The target is a protein from Atlantic cod (Gadus morhua) annotated as containing a murine leukemia virus integrase C-terminal domain, and the binder is a nanobody. Every structure and binding outcome here comes from computation, not measurement.

Target sequence: AESPEPSRRNPTHGFQPGDMIMLKSLNPNVLLPRWQGPIQVLLTTRTAVKLQGKPEWIHASRCRPAPPEEESTNASDGPPLP

Starting nanobody: QVQLVEYGGGSVQAGGYLRLSCVASGSSIIDYVLGWYRQAPGKERELVASINPSGTTFYADSVKGRFTISRDNAKNTVYLQMNSLKPEDTAVYYCAAFDDDDPSIEYWGQGTQVTVSS

In silico complex, binder last:
């Protein structure tokens, strides 16, 4: 048989393996929103990422790009703002 | 349902090479993120290389430049070319496939032993 066609479904996100991201905490104690990172992306699927040090797949909606190293305001625990 | 079987493991001298194959059956792998993992005795299983449905690859720093992952969707097969092998590459190598839409759907092969002697 001939080669199967590749998937035509577009990813829901633009993260790539090797990218550094910030991960939104899902702490049930909702004191303040928290972000963890930077964390390296190891694998991606159309909807999710696998992160260094995390055993589960993480939905891309919980991820944001990590801030640049030379950012003047990057001392906080928060994610980078657009 | 996907079944994965690894081939190509064995013993080789340091500086040598091996090519691993992982043949899938049951369903096409075209929409799966594919990976090679390894586990040495007493250590945690670690990602070695991966390739997604669009052909984008990732390599662990310890193997970058020496190992190459590739896929042949027509043969339902993923490969790992391992060059310049070192004793620290000694491990059981596992093939894995993750569904691109729901990666909690995952399949693993039985593993193949790679032994690199100095």
């Amino acid at each position: 048989a001939e080669s199967p066609e590749p998937s035509r479904r577009n990813p829901t996100h633009g993260f790539q393996p090797g990218d550094m991201i910030m991960l939104k905490s899902l702490n049930p104690n909702v004191l303040l929103p928290r972000w963890q990172g930077p964390i390296q992306v190891l694998l991606t699927t159309r909807t999710a990422v696998k992160l260094q040090g995390k055993p589960e797949w993480i939905h891309a909606s919980r991820c944001r790009p990590a801030p640049p190293e030379e950012e003047s305001t990057n001392a906080s625990d928060g994610p980078p703002l657009p | 349902q996907v079944q994965l079987v690894e081939y190509g493991g064995g013993s080789v001298q340091a500086g040598g090479y091996l090519r691993l194959s992982c043949v899938a059956s049951g369903s096409s792998i075209i929409d799966y993120v594919l990976g090679w993992y390894r586990q040495a005795p007493g250590k945690e299983r670690e990602l070695v290389a991966s390739i997604n449905p669009s052909g984008t690859t990732f390599y662990a720093d310890s193997v970058k430049g020496r190992f190459t992952i590739s896929r042949d969707n027509a043969k339902n097969t993923v490969y790992l070319q391992m060059n310049s092998l070192k004793p620290e590459d000694t491990a059981v190598y596992y093939c894995a496939a993750f569904d691109d839409d729901d990666p909690s759907i995952e399949y693993w092969g039985q593993g193949t032993q790679v032994t690199v002697s100095s």

Residues are numbered sequentially along each chain, not by an antibody scheme.

The starting design uses all three binding loops. In CDR1, I30 and D31 meet the target's N-terminal stretch from P4 to S7, and V33 rests on target T45. Framework L47 and CDR2 residues S50 and F58 cover target L42 and L43, with F58 also reaching P17 and G18. CDR3 wraps around the target's T45–T47 loop and W57. Substitutions always refer to the binder.

## Round 1: T56I and D100E

Q: Binder T56 grazes target Q16 and P17, while D100 packs against target T45 and R46 and hydrogen-bonds with both. What do T56I and D100E together do to the interaction?

A: They are predicted to loosen it, and the variant has no reliable placement. Glutamate's extra length may spoil a close fit, but either substitution could be responsible.

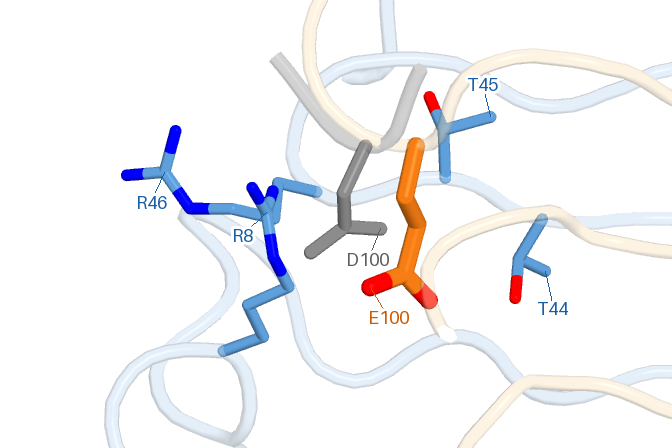
D100E near target R8, T44, T45 and R46, with the old side chain gray, the new one orange and target residues blue. The close-ups each come from a single predicted structure, whose polar contacts are dashed; the text goes by what most predictions agree on, which may be fewer bonds.

## Round 2: D31N and F98L

Q: Binder D31 hydrogen-bonds to target S7, and F98 lies against target L43 and W57. Does the variant with D31N and F98L hold on more tightly?

A: Seemingly not; its predicted grip loosens, with no settled binding position. A charge and an aromatic ring disappear together, so we cannot tell which matters. The starting design stays.

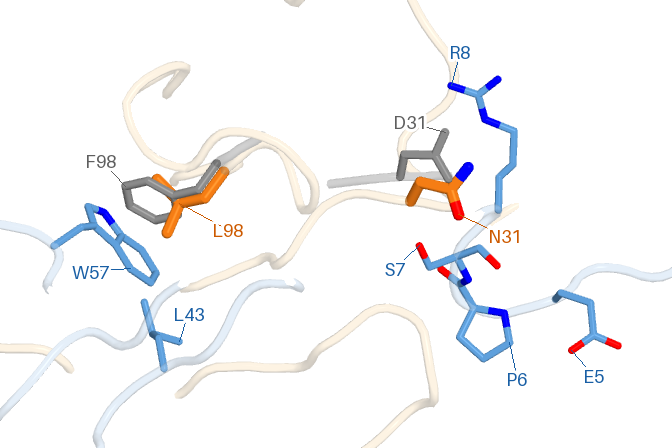
D31N and F98L with target E5, P6, S7, R8, L43 and W57.

## Round 3: F98Y

Q: F98Y adds a hydroxyl to the CDR3 ring touching target L43 and W57. Is binding up, down or flat?

A: Flat, in the prediction. Tyrosine touches the same residues, so the ring probably does the same job while the hydroxyl adds little. F98 is retained.

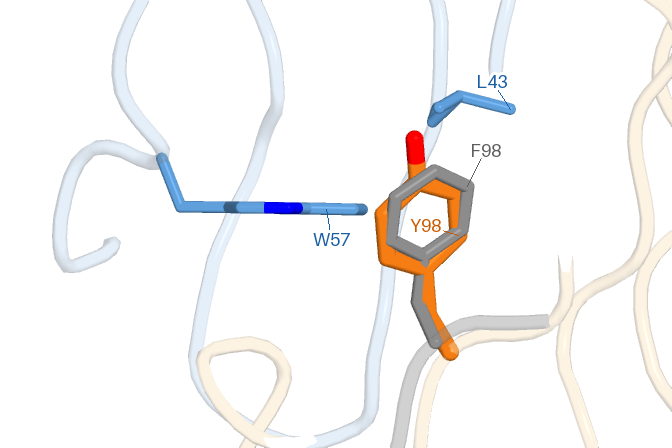
F98Y beside target L43 and W57.

## Round 4: N52L and F58E

Q: In CDR2, N52 just reaches target T44, and F58 covers target P17, G18 and L42. Briefly, what do N52L and F58E mean for binding?

A: They are expected to impair it, and no trustworthy complex emerges. A carboxylate on a largely nonpolar patch is plausibly costly, though the loss of a polar group at 52 may also contribute.

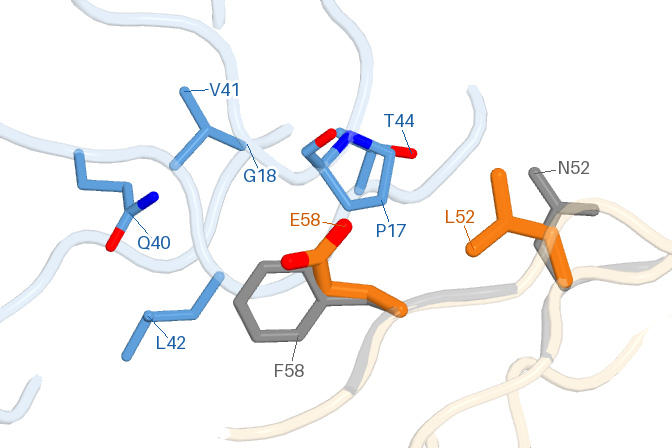
F58E and N52L, laid onto the earlier design's pose, with target P17, G18, Q40, V41, L42 and T44.

## Round 5: D100T

Q: Binder D100 sits against target T45 and R46, bonding to the backbone of R46. How should we rate D100T?

A: Most likely harmful, by the computation, which cannot place the variant with confidence. Aspartate's short reach and carboxylate may suit this loop's backbone in a way that branched, neutral threonine does not.

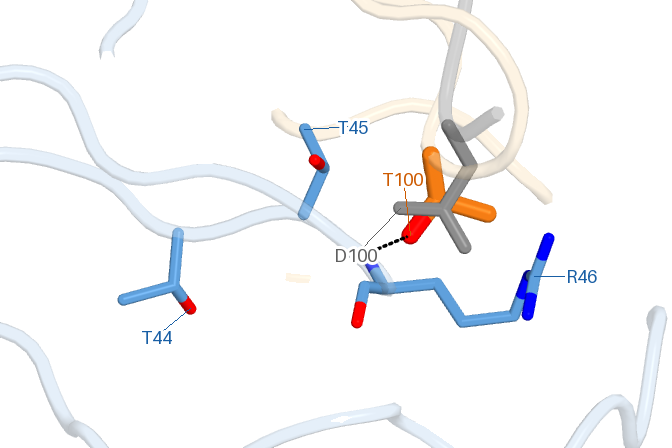
D100T beside target T44, T45 and R46.

## Round 6: F58L

Q: F58L puts a smaller hydrophobic side chain where the binder's ring meets target P17, G18 and L42. Does the variant gain or lose affinity?

A: It loses predicted affinity, and its position on the target becomes uncertain. Being hydrophobic is apparently not enough here, and shape may matter too.

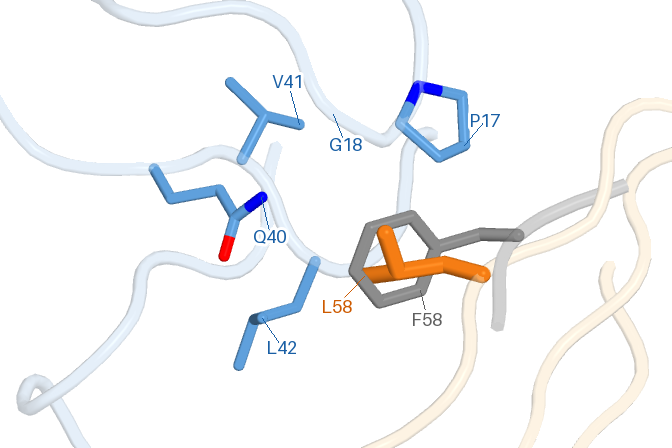
F58L with target P17, G18, Q40, V41 and L42.

## Round 7: F98V and P103Y

Q: Binder F98 touches target L43 and W57. P103 rests on target T45 and W57, and its backbone hydrogen-bonds to W57. What do F98V and P103Y do to the interaction?

A: Nothing notable; the modelled interaction holds. V98 now meets target T45 and W57, Y103 meets A48 and W57, and binder E106 gains a hydrogen bond to W57. Shrinking one side chain may make room for enlarging the other. We still keep the starting design.

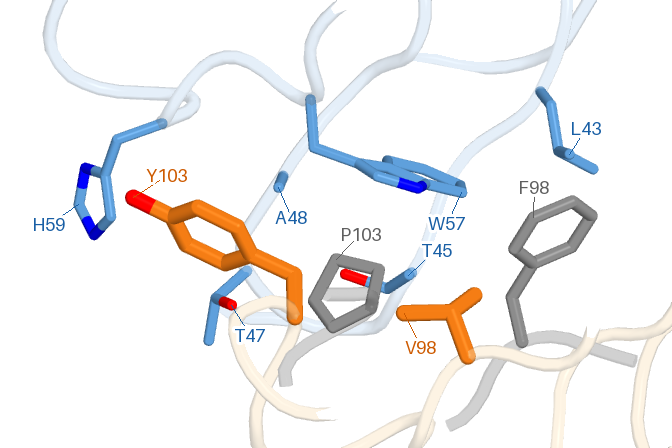
P103Y and F98V with target L43, T45, T47, A48, W57 and H59.

## Round 8: T56N

Q: Binder T56 makes only glancing contact with target Q16 and P17. Does the T56N variant hold on more tightly?

A: Seemingly yes; its predicted grip tightens. N56 packs against target Q16, and binder N52 gains a hydrogen bond to target T44, although D31 loses its bond to S7. Asparagine's amide may suit this polar edge and help seat CDR2. This becomes the best design so far, and T56N carries forward.

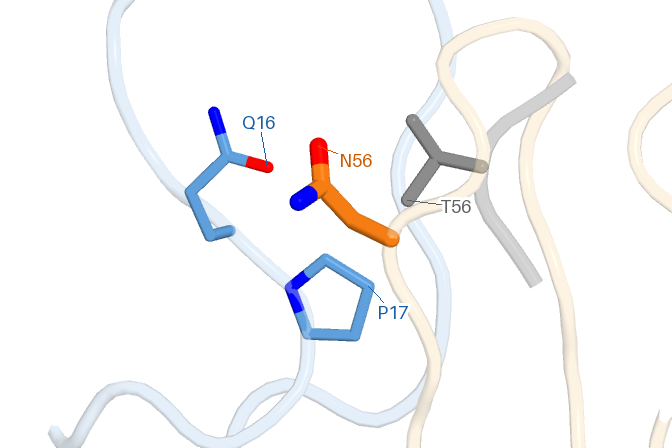
T56N beside target Q16 and P17.

## Round 9: F58V

Q: In the best design so far, F58 touches target P17, G18, Q40 and L42. Is binding up, down or flat after F58V?

A: Flat, as computed. V58 touches target P17 and L43. Binder V33, L47 and S50 give up contacts with target L42 and L43, while CDR3 gains backbone hydrogen bonds to T45 and T47 and packing on A48. These shifts may offset each other, though the contacts do not explain why valine is tolerated when leucine is not. F58 stays.

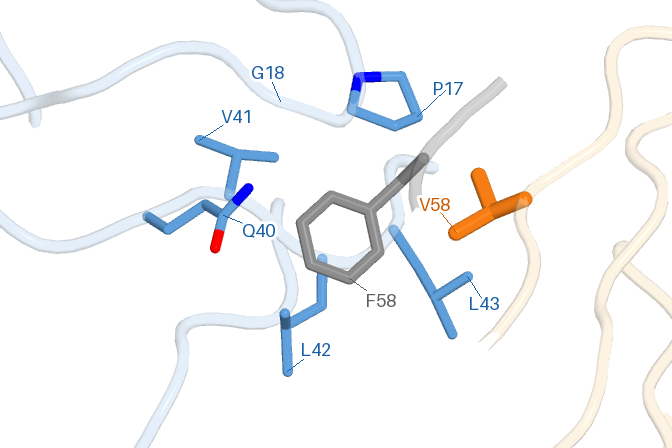
F58V with target P17, G18, Q40, V41, L42 and L43.

## Round 10: D101L

Q: Binder D101 forms salt bridges with target R9 and R46. In brief, how does D101L affect binding?

A: It impairs predicted binding and leaves no dependable pose. Leucine cannot pair with arginine's positive charge, which is the likely cost.

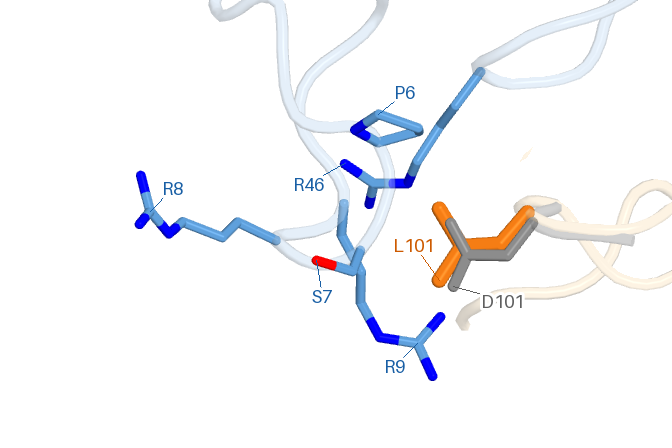
D101L with target P6, S7, R8, R9 and R46.

## Round 11: P103E

Q: Binder P103 nestles against target T45 and W57. How does P103E rate?

A: Most likely harmful, according to the prediction. E103 hydrogen-bonds to target T45 and touches A48 and W57. Elsewhere, binder D31 gains a salt bridge with target R8, but N52 loses its bond to T44. The new polar contacts may not repay the loss of proline's compact, rigid ring.

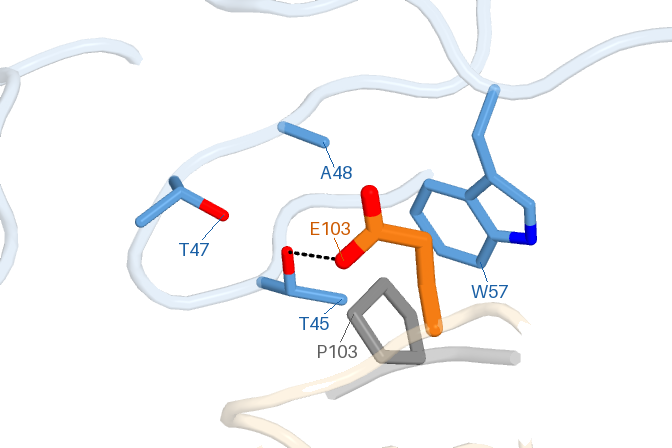
P103E with target T45, T47, A48 and W57.

## Round 12: P103F

Q: P103F replaces that same proline, next to target T45 and W57, with an aromatic side chain. Is affinity gained or lost?

A: Predicted affinity falls sharply, and no convincing complex forms. Crowding is a plausible reason: the similar tyrosine is tolerated in round 7 alongside a small V98, whereas bulky F98 remains here.

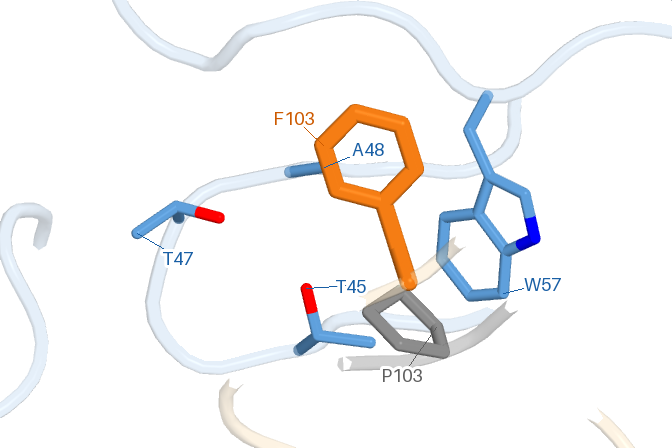
P103F with target T45, T47, A48 and W57.

## Round 13: D100S

Q: Binder D100 still packs on target T45 and R46 and bonds with the backbone of R46. What does D100S do to the interaction?

A: It loosens the modelled interaction, and the binder has no clear seat. Serine is unbranched, so threonine's branching is unlikely to be the whole problem in round 5. The carboxylate itself probably matters.

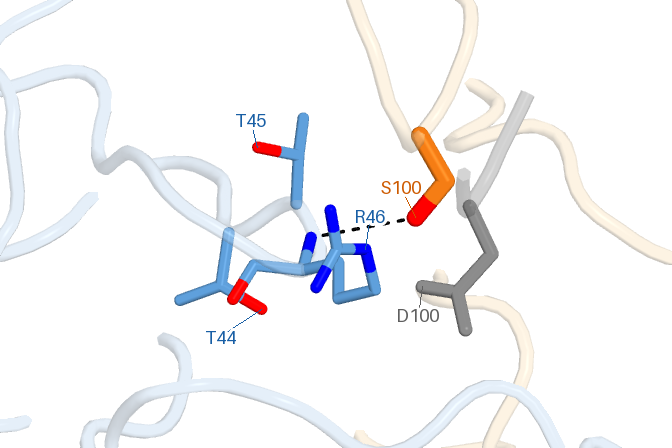
D100S beside target T44, T45 and R46.

## Round 14: F58W and D100T

Q: Binder F58 spans target P17, G18, Q40 and L42, and D100 holds the T45–R46 loop. Does a variant with F58W and D100T grip more tightly?

A: Seemingly not; the computed grip loosens and the placement is unreliable. D100T alone is already unfavorable in round 5, so we learn little about tryptophan.

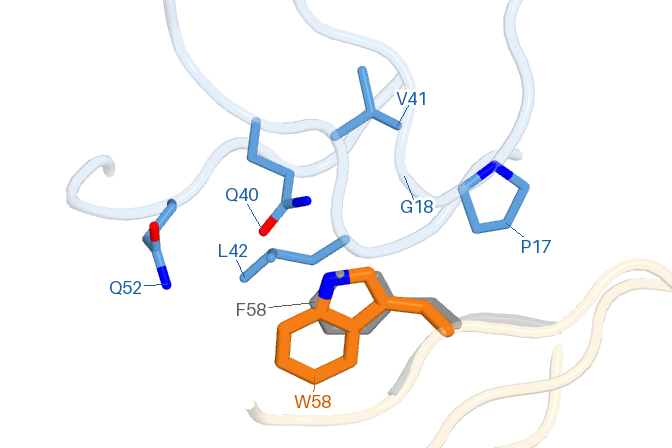
F58W with target P17, G18, Q40, V41, L42 and Q52.

## Round 15: D31N and P53I

Q: In the best design so far, D31 forms a salt bridge with target R9, and P53 in CDR2 has no consistent target contact. Is binding up, down or flat after D31N and P53I?

A: Up, by a large predicted margin. Yet N31 only brushes target E5 and R8, and I53 only brushes S7, so direct contacts do not explain the gain. Replacing proline may let CDR2 relax, or removing a charge may let the target's N-terminal stretch settle differently. D31N also appears in round 2's weaker variant, and neither substitution is tested alone, so neither can claim the credit. Both carry forward.

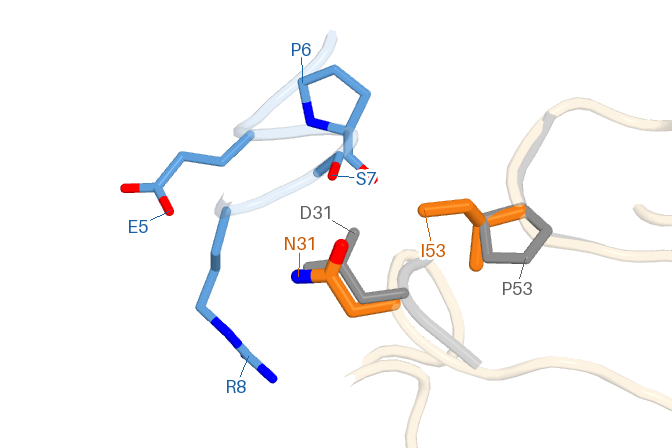
D31N and P53I, with the old binder laid onto the new pose, near target E5, P6, S7 and R8.

## Round 16: T57L

Q: Binder T57, in CDR2, lightly touches target P17. Briefly, what does T57L do for binding?

A: It is predicted to impair it. L57 touches P17 just as lightly, so the contacts offer no explanation; threonine may simply support the local fold better. T57 stays.

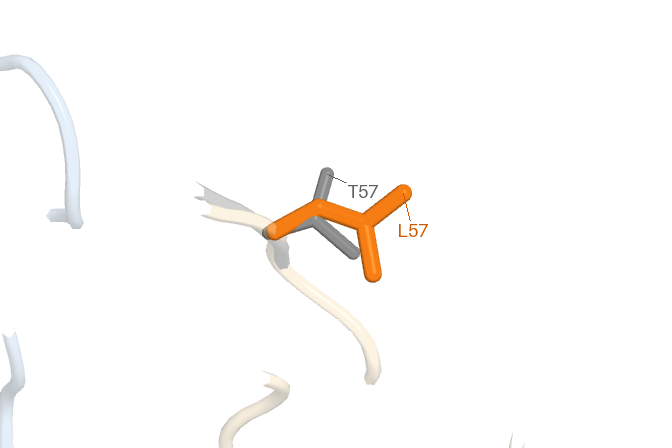
T57L, with no target residue close enough to be drawn.

## What the target wants

The best design overall comes from round 15 and carries D31N, P53I and T56N. It is predicted to bind far better than the start, with a confidently modelled interface.

Final nanobody: QVQLVEYGGGSVQAGGYLRLSCVASGSSIINYVLGWYRQAPGKERELVASINISGNTFYADSVKGRFTISRDNAKNTVYLQMNSLKPEDTAVYYCAAFDDDDPSIEYWGQGTQVTVSS

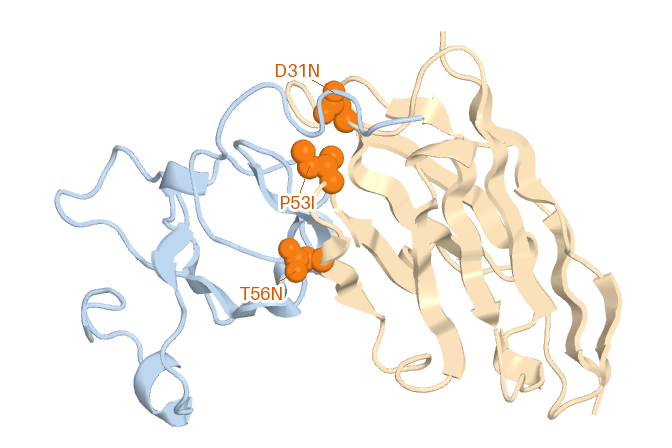
The final complex, with the target pale blue, the binder pale orange and side chains that differ from the start as orange spheres.

The predictions favor an acidic CDR3 facing the target's arginines. In the final model, D99 pairs with target R8, D101 pairs with R8 and R46, and D100 holds the backbone of R46. Keep aspartate at 100, avoiding serine or threonine, and avoid leucine at 101.

Around target L42, L43 and W57, they favor well-fitted nonpolar packing from binder V33, L47, F58, F98 and P103. Tyrosine is tolerated at 98. At 58, valine is tolerated but leucine is not. Proline suits 103, where glutamate fares worse and phenylalanine, with F98 still present, far worse.

At the polar edge, they favor asparagine at 56, against target Q16 and P17, while N52 hydrogen-bonds to target Q16 and T44. They prefer threonine to leucine at 57. Near the target's N-terminal stretch, they favor N31 and I53 as a pair, even though both make little direct contact.